Researcher: The target is an HTH MarR-type domain-containing protein from Paenarthrobacter, possibly just one domain of it. Its sequence: MGTMPRLVPPNSGWSDSLEIAIQCFGSGPKNMVIAFLQRNPNSFRSEIAEGTGLKAATLQNQIDHLLEWGVIESDIPTDKRGRGRASRYSADSERISLLLDALREYLLGADQLDK

The starting design is a 94-residue minibinder: HLVPVSDEEVDEALREMRELAALGPEATEEAERRARAIIRAFRAFAERHPDEQPVYRRLAEDAKGPMDFLARLAKHLKYDRQALRLFVQFVASQ

Predicted complex (target, then binder):
Amino acid sequence: MGTMPRLVPPNSGWSDSLEIAIQCFGSGPKNMVIAFLQRNPNSFRSEIAEGTGLKAATLQNQIDHLLEWGVIESDIPTDKRGRGRASRYSADSERISLLLDALREYLLGADQLDK
Amino acid sequence: HLVPVSDEEVDEALREMRELAALGPEATEEAERRARAIIRAFRAFAERHPDEQPVYRRLAEDAKGPMDFLARLAKHLKYDRQALRLFVQFVASQ
Repeated sequence: MGTMPRLVPPNSGWSDSLEIAIQCFGSGPKNMVIAFLQRNPNSFRSEIAEGTGLKAATLQNQIDHLLEWGVIESDIPTDKRGRGRASRYSADSERISLLLDALREYLLGADQLDK
Repeated sequence: HLVPVSDEEVDEALREMRELAALGPEATEEAERRARAIIRAFRAFAERHPDEQPVYRRLAEDAKGPMDFLARLAKHLKYDRQALRLFVQFVASQ
């Protein structure tokens, strides 16, 4: 599981998208970061910290998970790190919508979206 | 059932989809035909994989054309390795 704690064992019957949605949207801190970045695209980490009130270590953990899942993006690719430029982050609304659809269908049943 | 596929084949498939999608609105008619073929394959795949049906429906509703659809699909598959592998296996089995 890389840098993420295991939420469920492999072969839980959950898709990767559903697992991500549950871990992401079931977390107050992750929701706070997402909501802030929806309203404040291209924010530095310090601005996210000020806007959410999250402590530095907690915030870094949230950013790392959200990046790993593609829920947020950095304006600076990892291979350019070390050039003295701080990363700015933005939320990916379309990716978030897909993850919300996965959660919605799971919680409401597969045929709820289309009937 | 599905033909086994290697991690290298899975990675190459994603790379090809992302490269095709990157052509964007300046894509040739041939590139758009290729994108539409991939989209039809994903639709057929989603009919057999209920977890992917919401993805297909969202993309079909929101995408502004075949290249945009493919770009959104490639993003989804970049972050859902399980779906990507199953899709590549599905295509290989056709």

How does it sit?

Modeller: All structures and outcomes here are computed predictions, untested by experiment. On binder helix 3, V55 and R58 rest against target L98, while R57 and R58 form salt bridges with target E105 and D101. On helix 4, R72 pairs with target E94, K75 with E73 and D92, and Y79 lies against W69, G70 and R95. Binder loop residue D80 hydrogen-bonds to target S17, near the like-charged D16, which also bonds to the backbone of binder R81 and Q82 in helix 5.

Researcher: Is the P50I, L59M variant predicted to be the better binder?

Modeller: No, predicted worse. Binder P50 and L59, both on helix 3, only graze target E105 and L98. The variant has no reliable placement, so contacts cannot explain the loss. The start remains the working design.

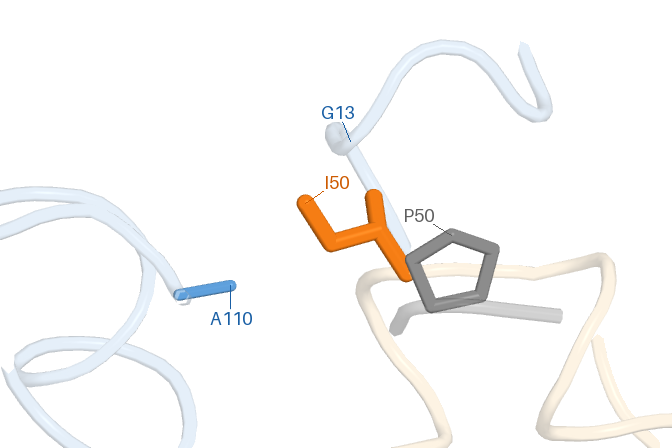
P50I near target G13 and A110, with the old side chain gray, the new one orange and target residues blue. Each close-up shows one of several predicted models, with close polar atoms joined by dashes; the text counts only contacts that most of the models share.

Researcher: What happens to binding with P50F and P54L?

Modeller: Predicted binding weakens, so neither is kept. Binder P54 sits against target E105 and L113, and the variant's position is uncertain. Replacing two rigid prolines may alter how helix 3 begins.

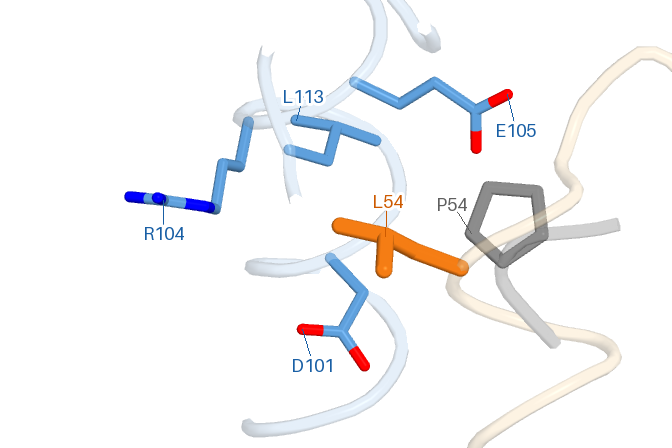
P54L with target D101, R104, E105 and L113.

Researcher: Does D51P with Y79H gain or lose affinity?

Modeller: It loses predicted affinity and is dropped. Binder D51 touches target S15, and Y79 covers W69, G70 and R95. Histidine offers less surface and proline constrains the backbone, but without a dependable pose neither can be blamed.

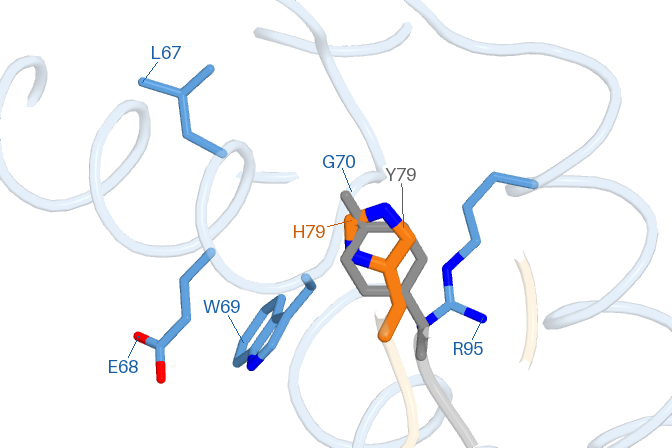
Y79H with target W69, G70 and R95.

Researcher: Is L59F with D80E predicted to be better?

Modeller: No, predicted comparable. Binder F59 packs against target L98, and the longer E80 keeps the S17 bonds while reaching I20 and forming a salt bridge with R95. However, the binder shifts, and E80 remains near negative D16. The working design stays.

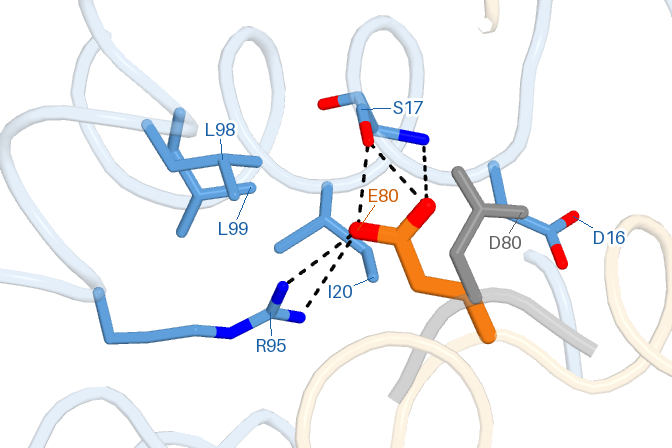
D80E with target D16, S17, I20 and R95.

Researcher: What happens with D51T and R58H?

Modeller: Binding is expected to weaken, and both are set aside. They replace the residues meeting target S15, L98 and D101, but the resulting complex is too uncertain to show which matters.

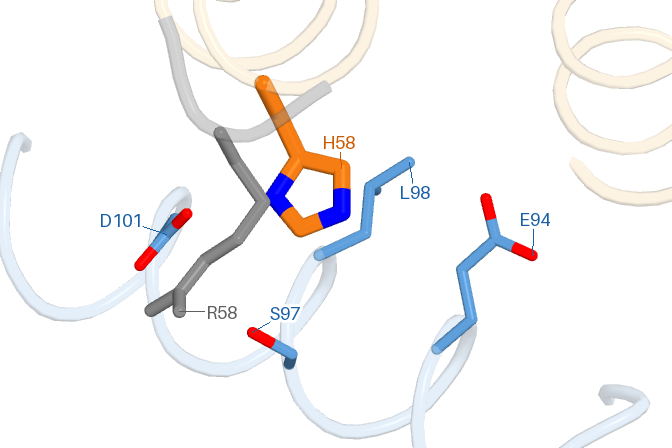
R58H with target E94, S97, L98 and D101.

Researcher: Does D80E with Q82R gain or lose?

Modeller: It gains predicted affinity and becomes the working design. Binder E80 again reaches target I20 and R95, now without the close like-charge approach to D16. R82 keeps glutamine's backbone bond to D16. A positive charge beside that aspartate may complement the new salt bridge, though neither substitution is isolated.

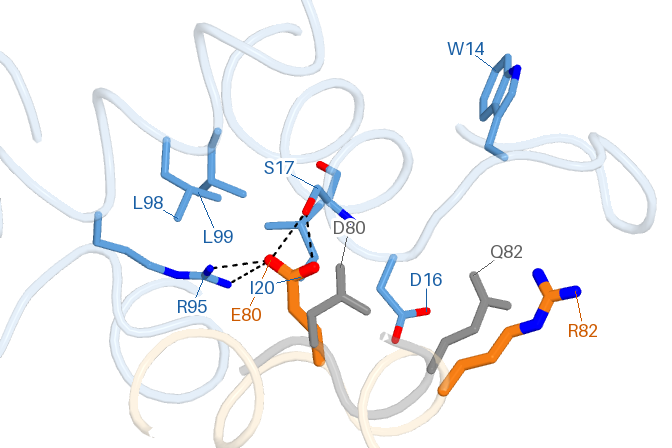
D80E and Q82R with target W14, D16, S17, I20 and R95.

Researcher: Is P54E with E80R predicted to improve on that?

Modeller: No, predicted far worse, with no trustworthy pose. Binder position 54 puts an acid by target E105, and position 80 a base by R95, so repulsion is plausible at both. We keep neither.

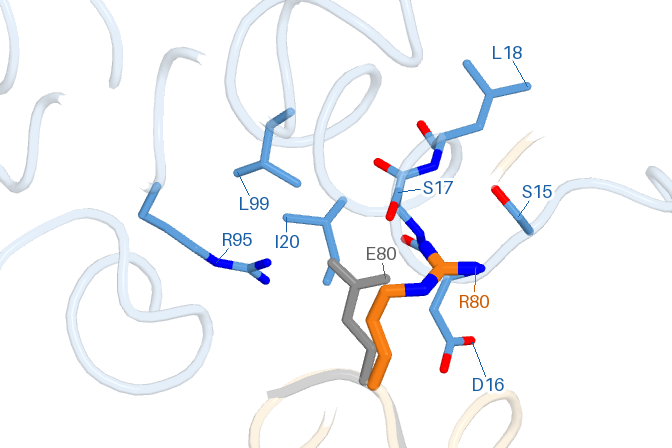
E80R laid onto the earlier design's pose, with target D16, S17 and R95.

Researcher: What happens with D62N and A83T?

Modeller: Predicted binding improves, and both join the working design. Binder D62 on helix 3 has no steady contact, whereas neutral N62 hydrogen-bonds to target E94. Removing a negative charge may suit this acidic surface. T83 on helix 5 only brushes target D16, where alanine makes a backbone bond. Binder R58 also gains packing against L98, and R72 against E94.

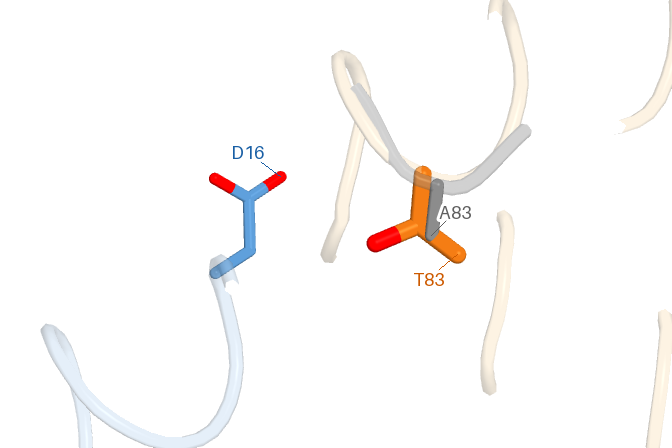
A83T beside target D16.

Researcher: Does R72S with K75Q gain or lose?

Modeller: It loses a lot of predicted affinity and is discarded. Binder S72 scarcely reaches target E94, and Q75 loses lysine's salt bridges to E73 and D92. The contacts of binder V55 with L98 and N62 with E94 also go. This acidic patch appears to favor long, positive side chains.

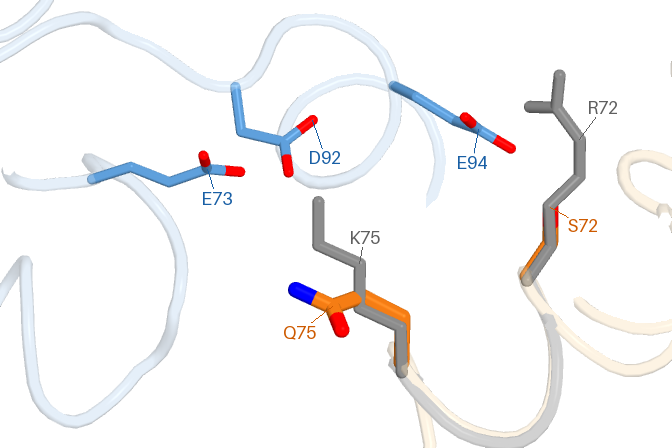
K75Q and R72S with target E73, D92 and E94.

Researcher: Is K75N with E80K predicted to be better?

Modeller: No, predicted far worse, and the working design stands. No reliable pose emerges, but binder N75 cannot form lysine's salt bridges, and K80 would bring positive charge toward target R95.

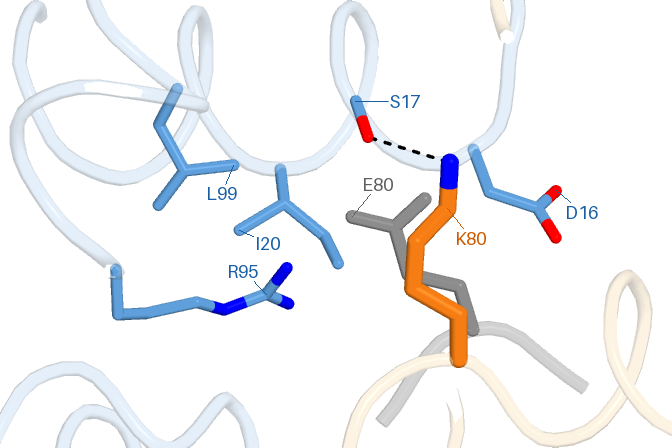
E80K with target D16, S17 and R95.

Researcher: What happens with V55F and R58H?

Modeller: Predicted binding improves greatly, making this the working design. Binder F55 offers target L98 a larger hydrophobic surface than valine. H58 keeps the packing against S97 and L98, trading the D101 salt bridge for hydrogen bonds to E94 and D101. Binder R57 gains packing on target E105, and K75 and H76 gain contacts with E94, although the N62 bond and K75's bridge to E73 disappear. R58H fares worse alongside D51T in an earlier design, so its value may depend on its neighbors.

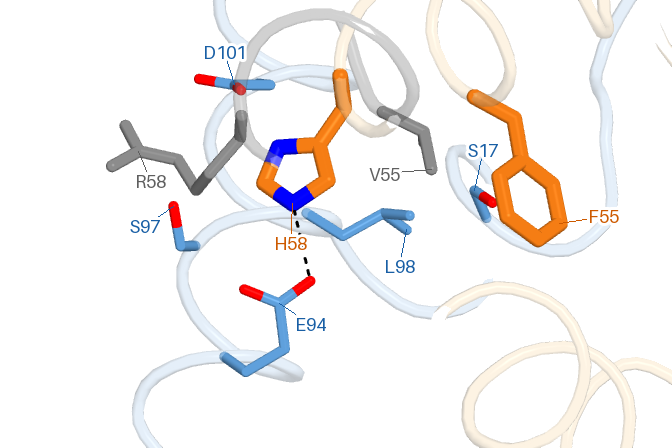
R58H and V55F with target E94, S97, L98 and D101.

Researcher: Does D51E with H58R gain or lose?

Modeller: It loses predicted affinity, so we keep neither. Binder E51 adds contact with target G13, and R58 restores the D101 salt bridge, but the bonds from binder positions 58 and 76 to E94 vanish. Histidine may fit this network better.

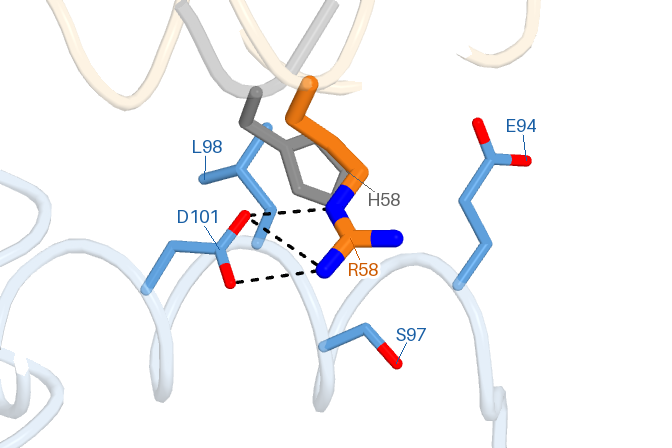
H58R with target E94, S97, L98 and D101.

Researcher: Is H58R with E80T predicted to be better?

Modeller: No, predicted far worse, and it is dropped. Binder R58 again gives up the bond to target E94. The short, neutral T80 touches only D16, losing the S17 bonds and R95 salt bridge, which probably deepens the loss.

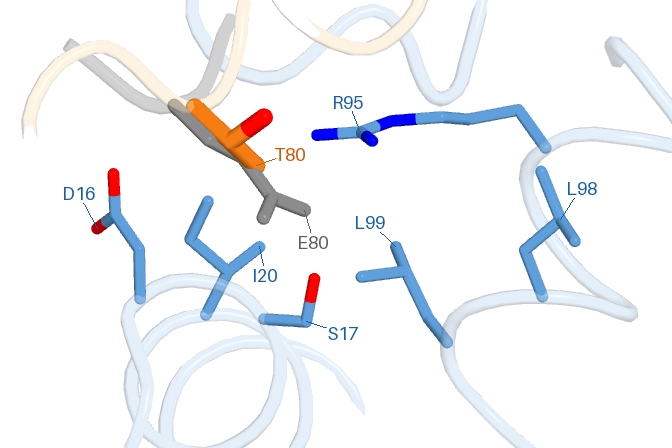
E80T with target D16, S17 and R95.

Researcher: What happens with D51L and R81S?

Modeller: Predicted binding is roughly unchanged, as the working design remains. Binder L51 touches target G13 instead of S15. S81 retains the bond to D16, which uses the binder's backbone and so need not depend on arginine.

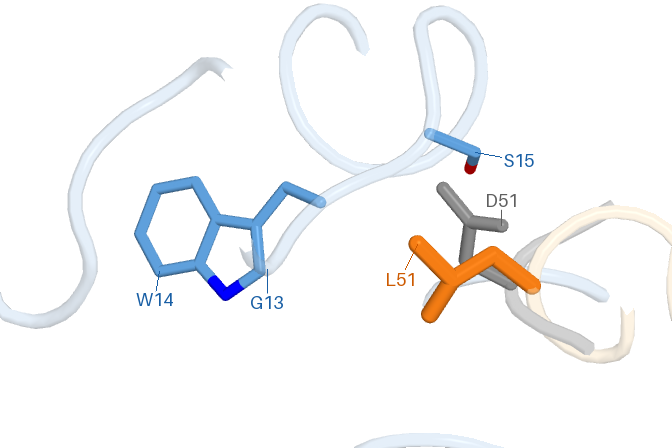
D51L with target G13, W14 and S15.

Researcher: Does E52D with P54R gain or lose?

Modeller: It loses predicted affinity heavily and is set aside. Binder D52 gives up faint contacts with target S15 and D16. R54 reaches D101 as well as E105, but the binder shifts and R57 loses its E105 salt bridge. The bulky arginine may displace its neighbor.

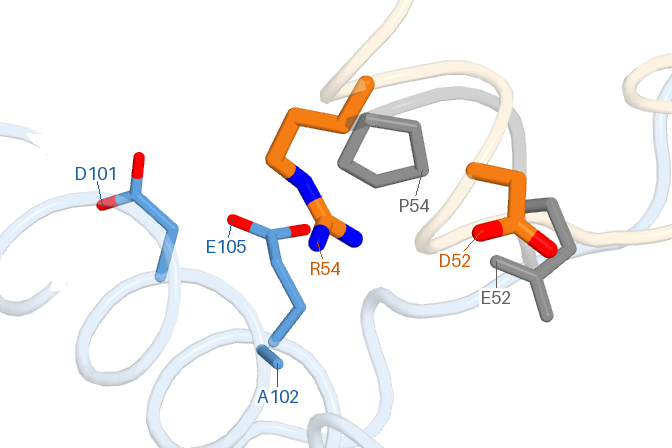
P54R and E52D with target D101, A102 and E105, the old binder laid onto the new pose.

Researcher: Is D51E with T83A predicted to be better?

Modeller: No, predicted far worse, so neither stays. Binder E51 still touches target S15, and position 83 bonds to D16 through its backbone with either residue. These contacts don't explain the drop, though binder R57, K75 and Y79 each lose some packing.

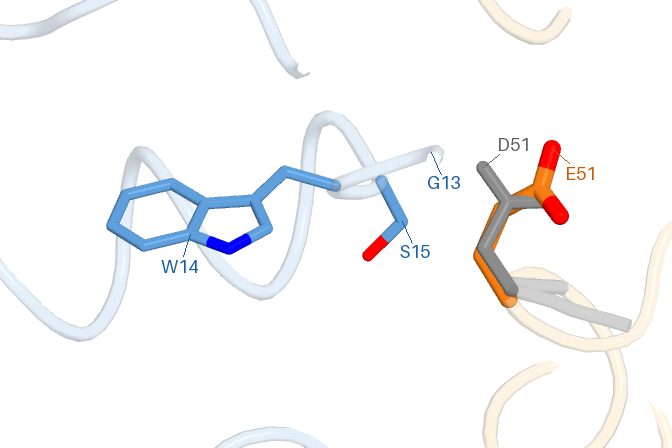
D51E with target G13, W14 and S15.

Researcher: What happens with Y79F and E80D?

Modeller: Predicted binding gets much weaker, and we keep neither. Binder F79 lacks tyrosine's hydroxyl, and the shorter D80 makes no bridge to target R95 in the starting design. Lost reach is plausible, but the pose is too uncertain to tell.

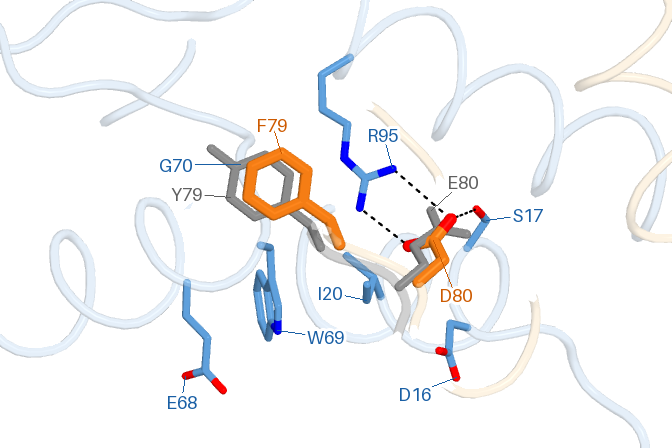
E80D and Y79F with target S17, W69, G70 and R95.

Researcher: Does N62Y with T83Y gain or lose?

Modeller: It loses predicted affinity and is dropped. Binder Y62 only skims target D101, as N62 does, and Y83 keeps the backbone bond to D16. The rings add no contacts, while binder D51, R57 and Y79 lose packing and E80 approaches the like-charged D16.

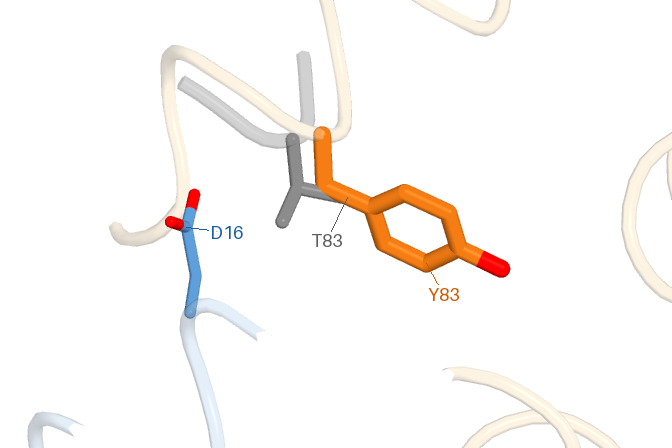
T83Y beside target D16.

Researcher: Is P54S with T83K predicted to be better?

Modeller: No, predicted far worse, so the working design holds. Binder S54 hydrogen-bonds to target E105 and K83 adds a bond to S17, yet R57 loses its E105 salt bridge and H58 its S97 contact. Proline may help position helix 3, although it is never replaced alone.

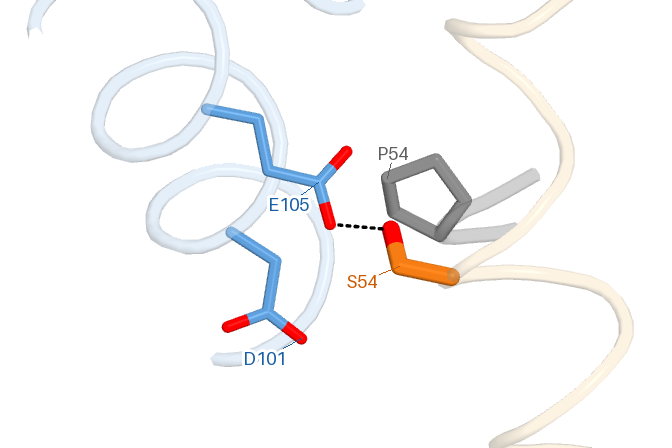
P54S with target D101 and E105, the old binder laid onto the new pose.

Researcher: Which design comes out best?

Modeller: The one carrying V55F, R58H, D62N, D80E, Q82R and A83T: HLVPVSDEEVDEALREMRELAALGPEATEEAERRARAIIRAFRAFAERHPDEQPFYRHLAENAKGPMDFLARLAKHLKYERRTLRLFVQFVASQ

It is predicted to bind far better than the start, with a confidently modelled interface.

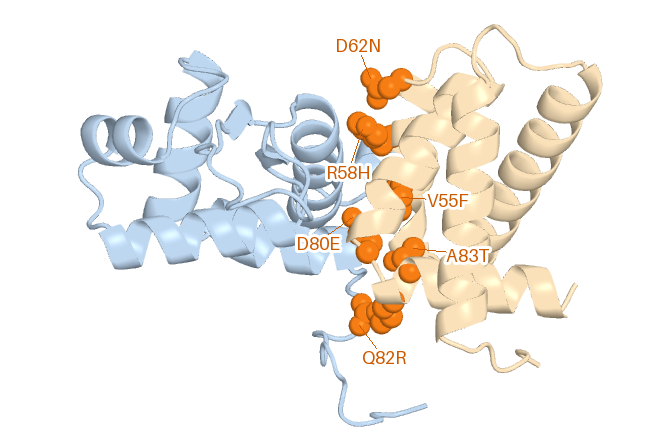
The final complex, target pale blue and binder pale orange, with side chains that differ from the start as orange spheres.

Researcher: What does this target want from a binder?

Modeller: The predictions favor hydrophobic packing ringed by matched polar contacts, though paired substitutions leave individual credit uncertain. At target L98, they favor aromatic binder F55 together with H58, which bonds to E94 and D101, as H76 does to E94. They favor positive side chains facing the target's acids: R57 at E105 and D114, R72 at E94, K75 at D92, and R82 at D16 and E19. Binder E80 supplies the length and negative charge to span target S17 and R95, while Y79 covers W69 and G70. Binder positions 81 to 83 hold D16 through their backbone, and 81 tolerates serine.

They argue against replacing P54, stripping the charges from 72 and 75, putting a short or positive residue at 80, or adding bulk at 62 and 83. A new contact is a poor trade when established ones are lost with it.